# Mutating a minibinder against PuuR

The target is the bacterial HTH-type transcriptional regulator PuuR.

Target sequence: MSDYNIGAKIKKLRLAKKLTLQAVAKETGFSPALISQIENNNVSPPIATLSKIANFFDVKIGLFFIEDEEECRYEVVRKGEGKLIPRVISRSGTSQGYSYESLSFRKQNKKMEPFLLTVTEKAHEENTYSHDGEEFLFVVQGNAELLLEDERISLDEGDCVYFDSSLRHRLLSKDGSEVKVLAVVTR

Starting binder sequence: SLSEAQTRYLIDYLRENIDSLTDEEVWFFRQIVIRNGGEFLQAVADEDEDLGEKLDDAIRREI

The two are predicted to dock like this:
């Protein structure tokens, strides 16, 4: 990845707010020459410098780590080519929950995150999740059980459910056999 | 992908902030993990096993 993306993003932020180099320099404590060199990719800024610049623009530092200058507006992910997210091996050696296959990993500015989940565990602890957004589940294969607030909802192959993610929820295998579920999550 | 310096910065950020990540930050780290095929997550775990486990839990919890 080149530093060109970072400098261009900083310049874009500055110009969008109609700020001069001197205004940014004054508030960040850097010289206008340094800000100009960073924006033009003449200097690769240290991470501490990026942090101060991000704070000034009231953006997350992660904005500067998005590395594709050209918009990727669609992608095709073929069967079996999803990005498997391996589980981290804990000190206990115990694996819990689901395995994930991300079905979108090139598209920029996603509003939806599609996953293929493989669930093999029955409830052995009644942990539930709650977060912002909305979620859609479609059972591709097998029989699932969704804990949703105080309800246990049976979802057979081909069934689906749509819910506010702020409701407490947990997806499980009904009988411990492998279940495959398409999940689409929004923020 | 991520440079060695960028990786170090993000690991240090996680050490200081893992217990207070916002939903937006969790989404960001999930994209980092996805784009790097899990290598970033493993690098975190290799550095600090507890931190890696917490990050893994965080990025999965919002699904």
């Amino acid at each position: 990845m080149s530093d060109y993306n970072i400098g261009a993003k900083i310049k874009k932020l500055r110009l969008a707010k109609k700020l001069t180099l001197q205004a940014v320099a004054k508030e960040t404590g850097f010289s206008p020459a340094l800000i100009s060199q960073i924006e033009n990719n003449n200097v690769s800024p240290p991470i501490a410098t990026l942090s101060k610049i991000a704070n000034f623009f009231d953006v997350k530092i992660g904005l500067f780590f998005i590395e594709d200058e050209e918009e990727c507006r669609y992608e095709v992910v073929r069967k079996g080519e999803g990005k498997l997210i391996p589980r981290v091996i804990s000190r206990s050696g115990t694996s819990q929950g689901y395995s994930y296959e991300s079905l979108s990993f090139r598209k920029q500015n996603k509003k939806m995150e599609p996953f293929l989940l493989t669930v093999t565990e029955k409830a052995h602890e009644e942990n539930t999740y709650s977060h912002d957004g909305e979620e859609f589940l479609f059972v591709v294969q097998g029989n699932a059980e969704l804990l949703l607030e105080d309800e246990r909802i049976s979802l057979d192959e081909g069934d689906c459910v749509y819910f506010d993610s702020s409701l407490r929820h947990r997806l499980l295998s009904k009988d411990g056999s492998e279940v495959k579920v398409l999940a689409v999550v929004t923020r | 992908s991520l440079s060695e310096a960028q990786t170090r910065y993000l690991i240090d950020y996680l050490r200081e902030n893992i217990d207070s990540l916002t939903d937006e930050e969790v989404w960001f780290f999930r994209q980092i993990v996805i784009r790097n095929g899990g290598e970033f997550l493993q690098a975190v775990a290799d550095e600090d096993e507890d931190l890696g486990e917490k990050l893994d839990d965080a990025i999965r919890r919002e699904i």

All structures here are computed, and every binding outcome is a prediction drawn from them, not a measurement.

## Arginine 60 to glycine

Carrying arginine 60 to glycine, the binder is predicted to bind about as well as the reference, meaning the best design so far. In helix 4, Arg60 hydrogen-bonds to the target backbone at Ile85, Pro86 and Tyr98, but sits near the target's like-charged Arg87. The glycine candidate cannot be placed confidently, so its contacts offer no explanation. The starting design remains the reference.

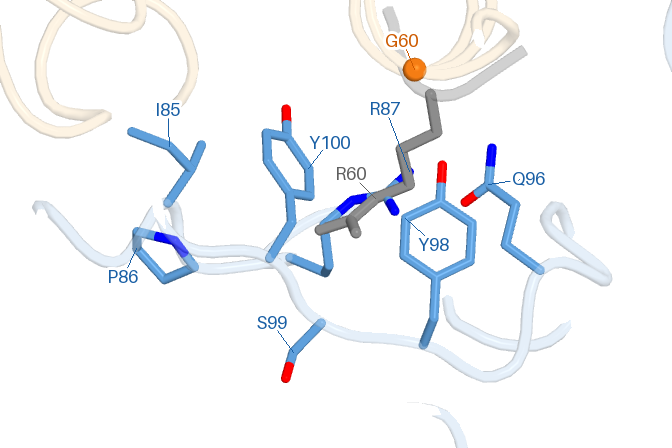
Arginine 60 to glycine near target Pro86, Arg87 and Tyr98, with the old side chain gray, the new orange and target residues blue. Only one of the repeated predictions is pictured each time, with dashes for its possible hydrogen bonds; the text follows the consensus of the predictions, so the two can differ.

## Aspartate 56 to tyrosine

Following aspartate 56 to tyrosine, the binder is expected to hold the target about as tightly as the reference, which stays. Asp56, in helix 4, touches target Val88 and hydrogen-bonds to its backbone, whereas tyrosine lies against target Arg87. Binder Arg60 loses some backbone bonds but also escapes Arg87's charge, so gains and losses may cancel.

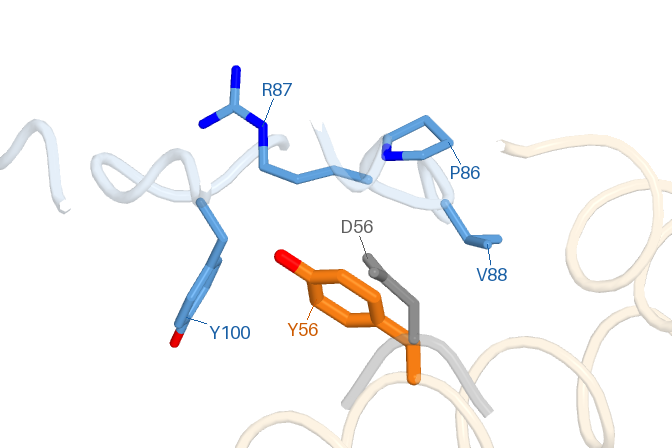
Aspartate 56 to tyrosine beside target Arg87 and Val88.

## Isoleucine 34 to valine

Predicted affinity after isoleucine 34 to valine stands above that of the reference. From helix 2, isoleucine touches target Ile85, Ser102, Phe105 and Phe115. Valine keeps only Ser102 and Phe105, while the backbone of binder Arg60 gains a hydrogen bond to target Tyr98. A smaller hydrophobic side chain may let the binder settle more comfortably. This candidate becomes the reference.

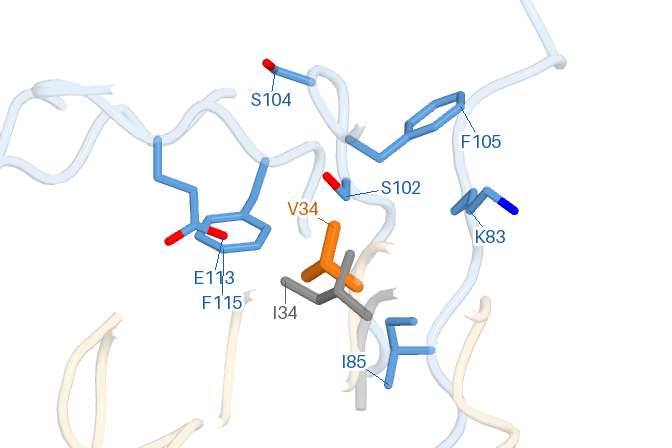
Isoleucine 34 to valine among target Ile85, Ser102, Phe105 and Phe115.

## Arginine 60 to glutamine

From what the model says, arginine 60 to glutamine likely enhances binding. Glutamine gives up the bonds to target Ile85 and Pro86, but still bonds to the Tyr98 backbone and rests against Arg87 and Gly97. It plausibly relieves repulsion from Arg87 while keeping a polar anchor, which glycine's missing side chain could not supply. Gln60 is carried forward.

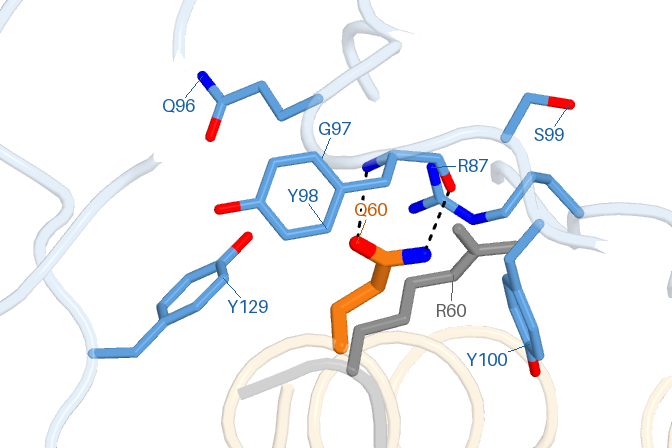
Arginine 60 to glutamine near target Arg87, Gly97 and Tyr98.

## Valine 34 to tryptophan

If valine 34 to tryptophan is made, the binder is predicted to bind far worse. Valine nestles against target Ile85, Ser102 and Phe105, while the tryptophan candidate has no reliable modelled placement. Since valine also outperforms isoleucine, limited room is a reasonable inference. Val34 stays.

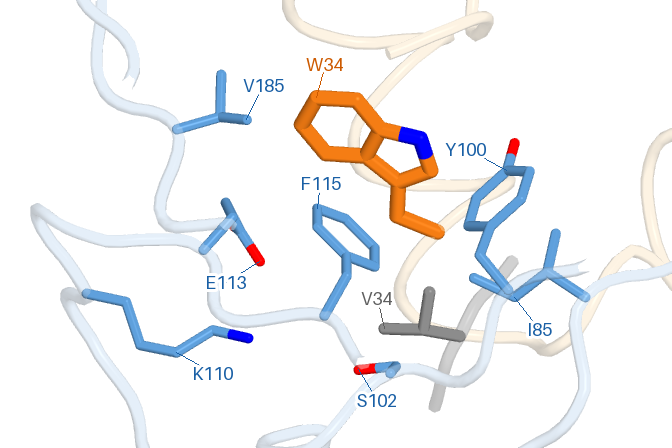
Valine 34 to tryptophan near target Ile85, Ser102 and Phe115.

## Aspartate 23 to glutamate

The predicted effect of aspartate 23 to glutamate on binding is neutral. At this helix 2 position, either acid touches target His131 and Asp132 and hydrogen-bonds to the Asp132 backbone, despite the like charge. Binder Glu62 loses its backbone bond to His131 without evident cost. The reference is unchanged.

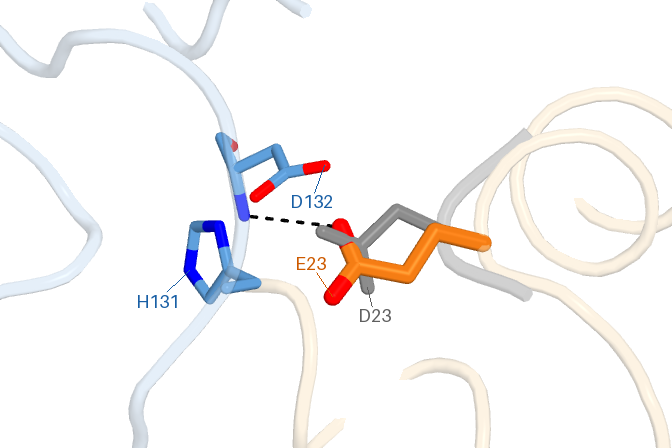
Aspartate 23 to glutamate beside target His131 and Asp132.

## Aspartate 56 to arginine

Carrying aspartate 56 to arginine, the binder is greatly impaired in predicted binding. In the current reference, Asp56 forms a salt bridge with target Arg87. Arginine still touches Arg87 and Val88 but cannot make that bridge, and binder Trp27 loses contact with target Lys111, Met112 and Val185. Uncharged tyrosine is tolerated in an earlier background, so the added positive charge is the likelier problem. Asp56 stays.

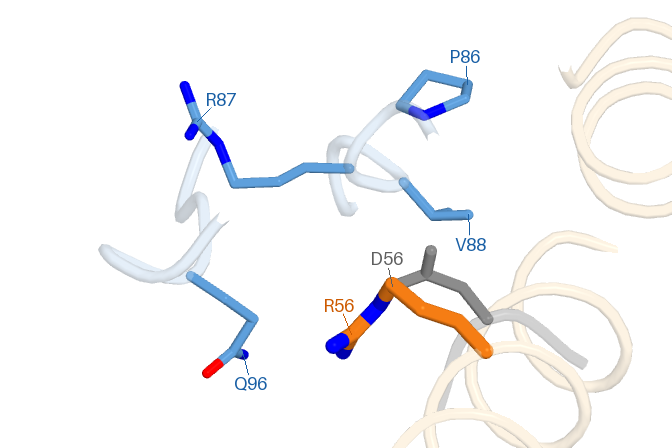
Aspartate 56 to arginine beside target Arg87 and Val88.

## Glutamate 24 to glutamine, phenylalanine 28 to threonine, glutamate 62 to tryptophan

Following glutamate 24 to glutamine, phenylalanine 28 to threonine and glutamate 62 to tryptophan, the binder is expected to bind much less tightly. In helix 2, Gln24 forfeits the salt bridge to target Lys60, and Thr28 trades target Phe65 for Ile66. In helix 4, Trp62 keeps target His131 and adds Asp132 and Arg187. The lost charge pair and aromatic packing are both suspects, but no mutation is isolated, and none is kept.

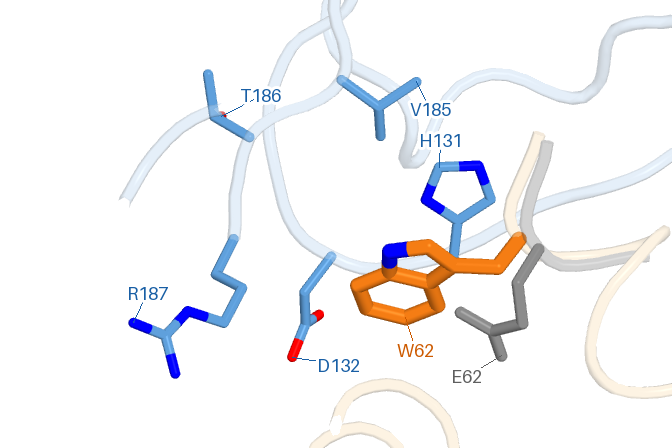
Glutamate 62 to tryptophan near target His131, Asp132 and Arg187.

## Glutamine 31 to methionine, aspartate 50 to serine, isoleucine 59 to valine

Computed affinity after glutamine 31 to methionine, aspartate 50 to serine and isoleucine 59 to valine stands far below that of the reference. Gln31, in helix 2, hydrogen-bonds to target Lys110 and Glu113, which nonpolar methionine only grazes. The helix 4 positions, 50 and 59, make little contact before or after. The binder also shifts on the target. Losing Gln31's bonds is a plausible but untested cause, and the reference stays.

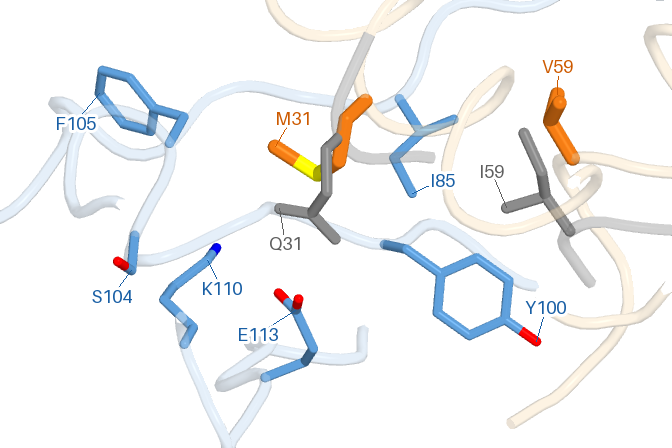
Glutamine 31 to methionine and isoleucine 59 to valine, with target Lys110, Glu113, Ile85 and Tyr100.

## Tryptophan 27 to tyrosine

From what the model says, tryptophan 27 to tyrosine likely diminishes binding severely. From helix 2, Trp27 spans target Lys111 to Glu113 and Val185 to Arg187. Tyrosine retains only Glu113 and Arg187, adding a hydrogen bond to the Lys110 backbone, and binder Asp23 loses its hold on target Asp132. One new bond apparently cannot replace the broad indole surface, so Trp27 stays.

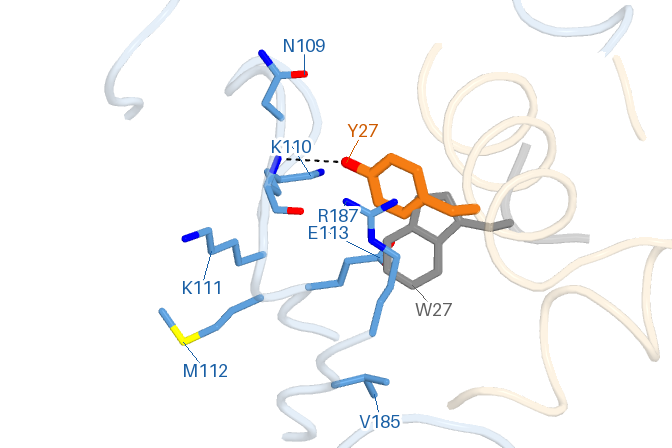
Tryptophan 27 to tyrosine among target Lys110, Met112, Glu113, Val185 and Arg187.

## Glutamate 49 to lysine

If glutamate 49 to lysine is made, the binder is predicted to bind worse. Glu49, in helix 4, touches target Ser90. Lysine instead hydrogen-bonds to the target's Ile89 backbone, while binder Glu53 loses its bond to the Ser90 backbone. A positive charge may be unwelcome so near target Arg91. The mutation is dropped.

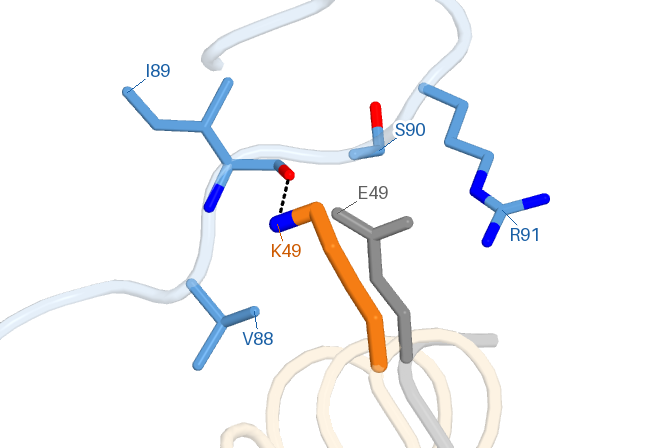
Glutamate 49 to lysine near target Ile89, Ser90 and Arg91.

## Glutamate 62 to methionine

The predicted effect of glutamate 62 to methionine on binding is positive. Both residues lie against target His131 and hydrogen-bond to it through their own backbone, so the contacts do not explain the gain. Removing a negative charge near target Asp132 might contribute. This candidate becomes the reference.

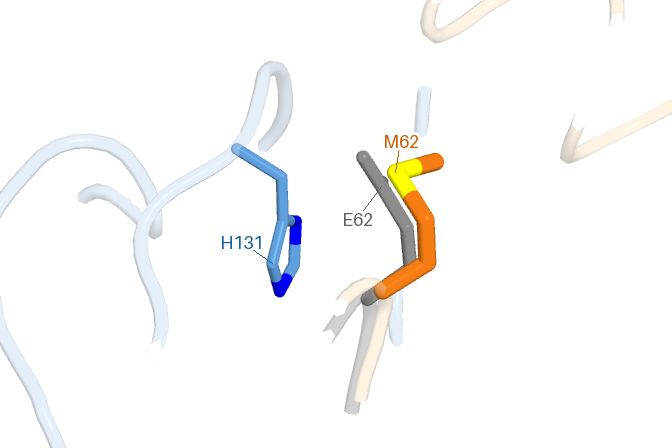
Glutamate 62 to methionine beside target His131.

## Aspartate 23 to lysine

Carrying aspartate 23 to lysine, the binder is impaired in predicted binding. Lysine turns the like-charge pairing with target Asp132 into a salt bridge, but loses the hydrogen bond to that residue's backbone. Binder Trp27 also pulls away from target Lys111, Met112 and Glu113. Those contacts, which survive with glutamate, may matter more than matching charges. Asp23 stays.

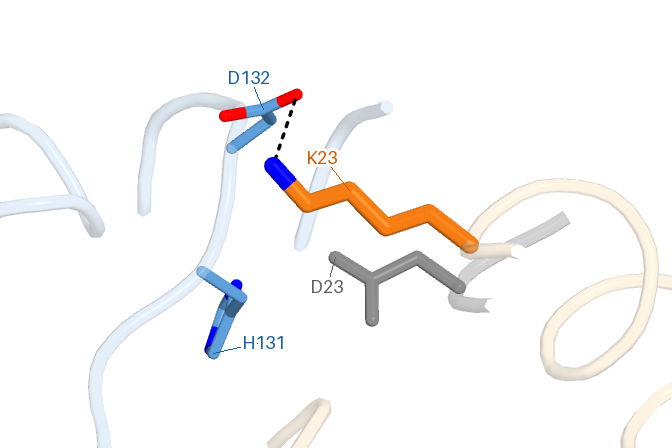
Aspartate 23 to lysine beside target His131 and Asp132.

## Glutamate 49 to isoleucine, aspartate 50 to glutamate, glutamate 53 to alanine

Following glutamate 49 to isoleucine, aspartate 50 to glutamate and glutamate 53 to alanine, the binder is expected to bind more tightly. Along helix 4, Ile49 gives up a salt bridge with target Arg91 but still leans against it. Where Asp50 has no lasting contact, the longer Glu50 reaches target Ser90 and hydrogen-bonds to the Arg91 backbone. Ala53 keeps the Ser90 contact. The set may fit this loop more closely, though no single mutation can take the credit. All are carried forward.

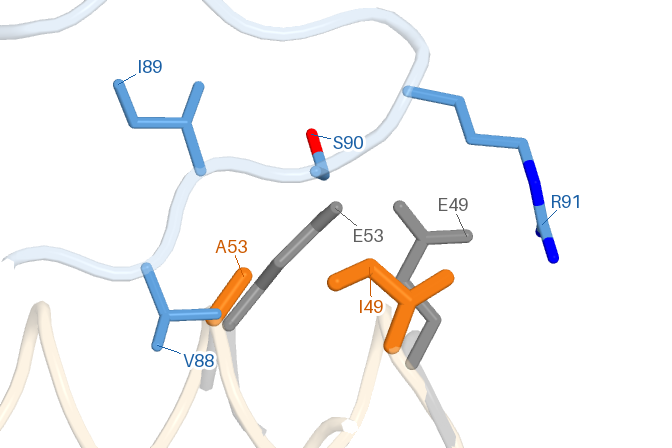
Glutamate 49 to isoleucine and glutamate 53 to alanine along target Val88, Ile89, Ser90 and Arg91.

## Glutamine 6 to alanine, aspartate 23 to glutamate, arginine 30 to methionine

Predicted affinity after glutamine 6 to alanine, aspartate 23 to glutamate and arginine 30 to methionine stands level with that of the reference. In helix 1, Ala6 trades target Phe65 for Tyr4. In helix 2, Glu23 preserves the bond to the target's Asp132 backbone, and Met30 keeps target Phe115 while adding Glu113. Binder Glu50 gains hydrogen bonds as Trp27 and Gln31 lose some contacts, perhaps an even exchange. The reference stays.

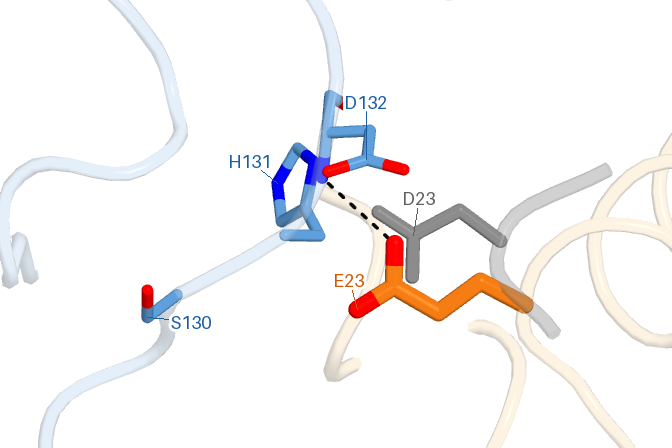
Aspartate 23 to glutamate near target Ser130, His131 and Asp132.

## Aspartate 23 to glutamate in the updated binder

From what the model says, aspartate 23 to glutamate alone likely has no effect on binding. Glutamate again reproduces aspartate's contacts with target His131 and Asp132, including the backbone bond, suggesting that either length of acid fits. Asp23 is retained.

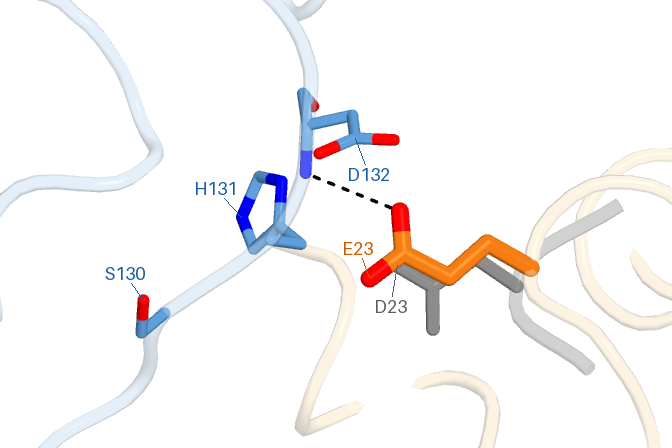
Aspartate 23 to glutamate alongside target Ser130, His131 and Asp132.

## Glutamine 6 to alanine

If glutamine 6 to alanine is made alone, the binder is predicted to bind about equally well. Alanine again touches target Tyr4 in place of Phe65, and binder Tyr13 gains a hydrogen bond to the target's Ile47 backbone. The glutamine side chain seems dispensable, but the reference stays.

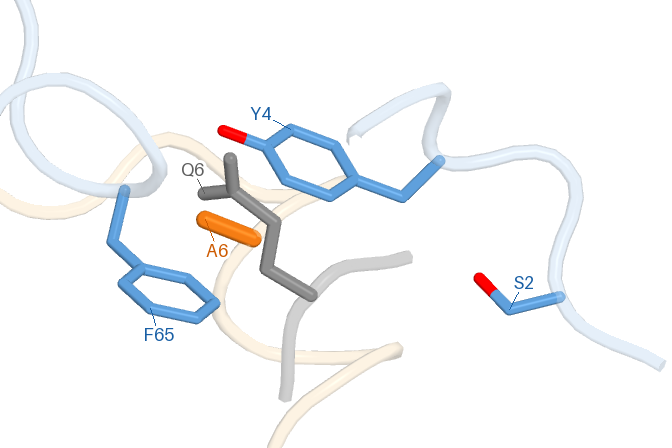
Glutamine 6 to alanine near target Ser2, Tyr4 and Phe65.

## The final design

The best design carries Val34, Ile49, Glu50, Ala53, Gln60 and Met62. Its interface is confidently modelled, and its predicted binding is far better than that of the starting design.

Final binder sequence: SLSEAQTRYLIDYLRENIDSLTDEEVWFFRQIVVRNGGEFLQAVADEDIELGAKLDDAIQRMI

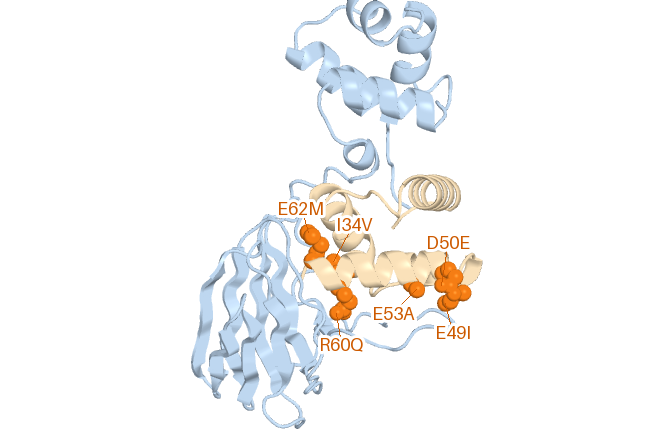
The final complex, with the target pale blue, the binder pale orange and side chains that differ from the start as orange spheres.

## What this target wants from a binder

In binder helix 2, the predictions favor tryptophan at 27, spanning the target surface around Met112 and Val185, and a small hydrophobic residue at 34, against Ile85, Ser102 and Phe105. Position 23 takes either acid, bonded to the target's Asp132 backbone. Glu24, Phe28 and Gln31, which meet target Lys60, Phe65 and the Lys110 and Glu113 pair respectively, look worth keeping, although they are changed only in combinations.

In helix 4, the predictions favor avoiding positive charge along the target loop bearing Arg87 and Arg91. Aspartate suits position 56, though tyrosine is tolerated, and neutral, polar glutamine suits 60. Ile49, Glu50 and Ala53 are favored as a set, and methionine is preferred to glutamate at 62, against target His131. Binder Tyr9 and Ile63 add packing around target Ile47 and Tyr100 respectively, but are untested.

The changes to avoid, by these predictions, are bulk at 34, a smaller ring at 27, arginine at 56, and lysine at 23 or 49, even where the new side chain offers a hydrogen bond or salt bridge.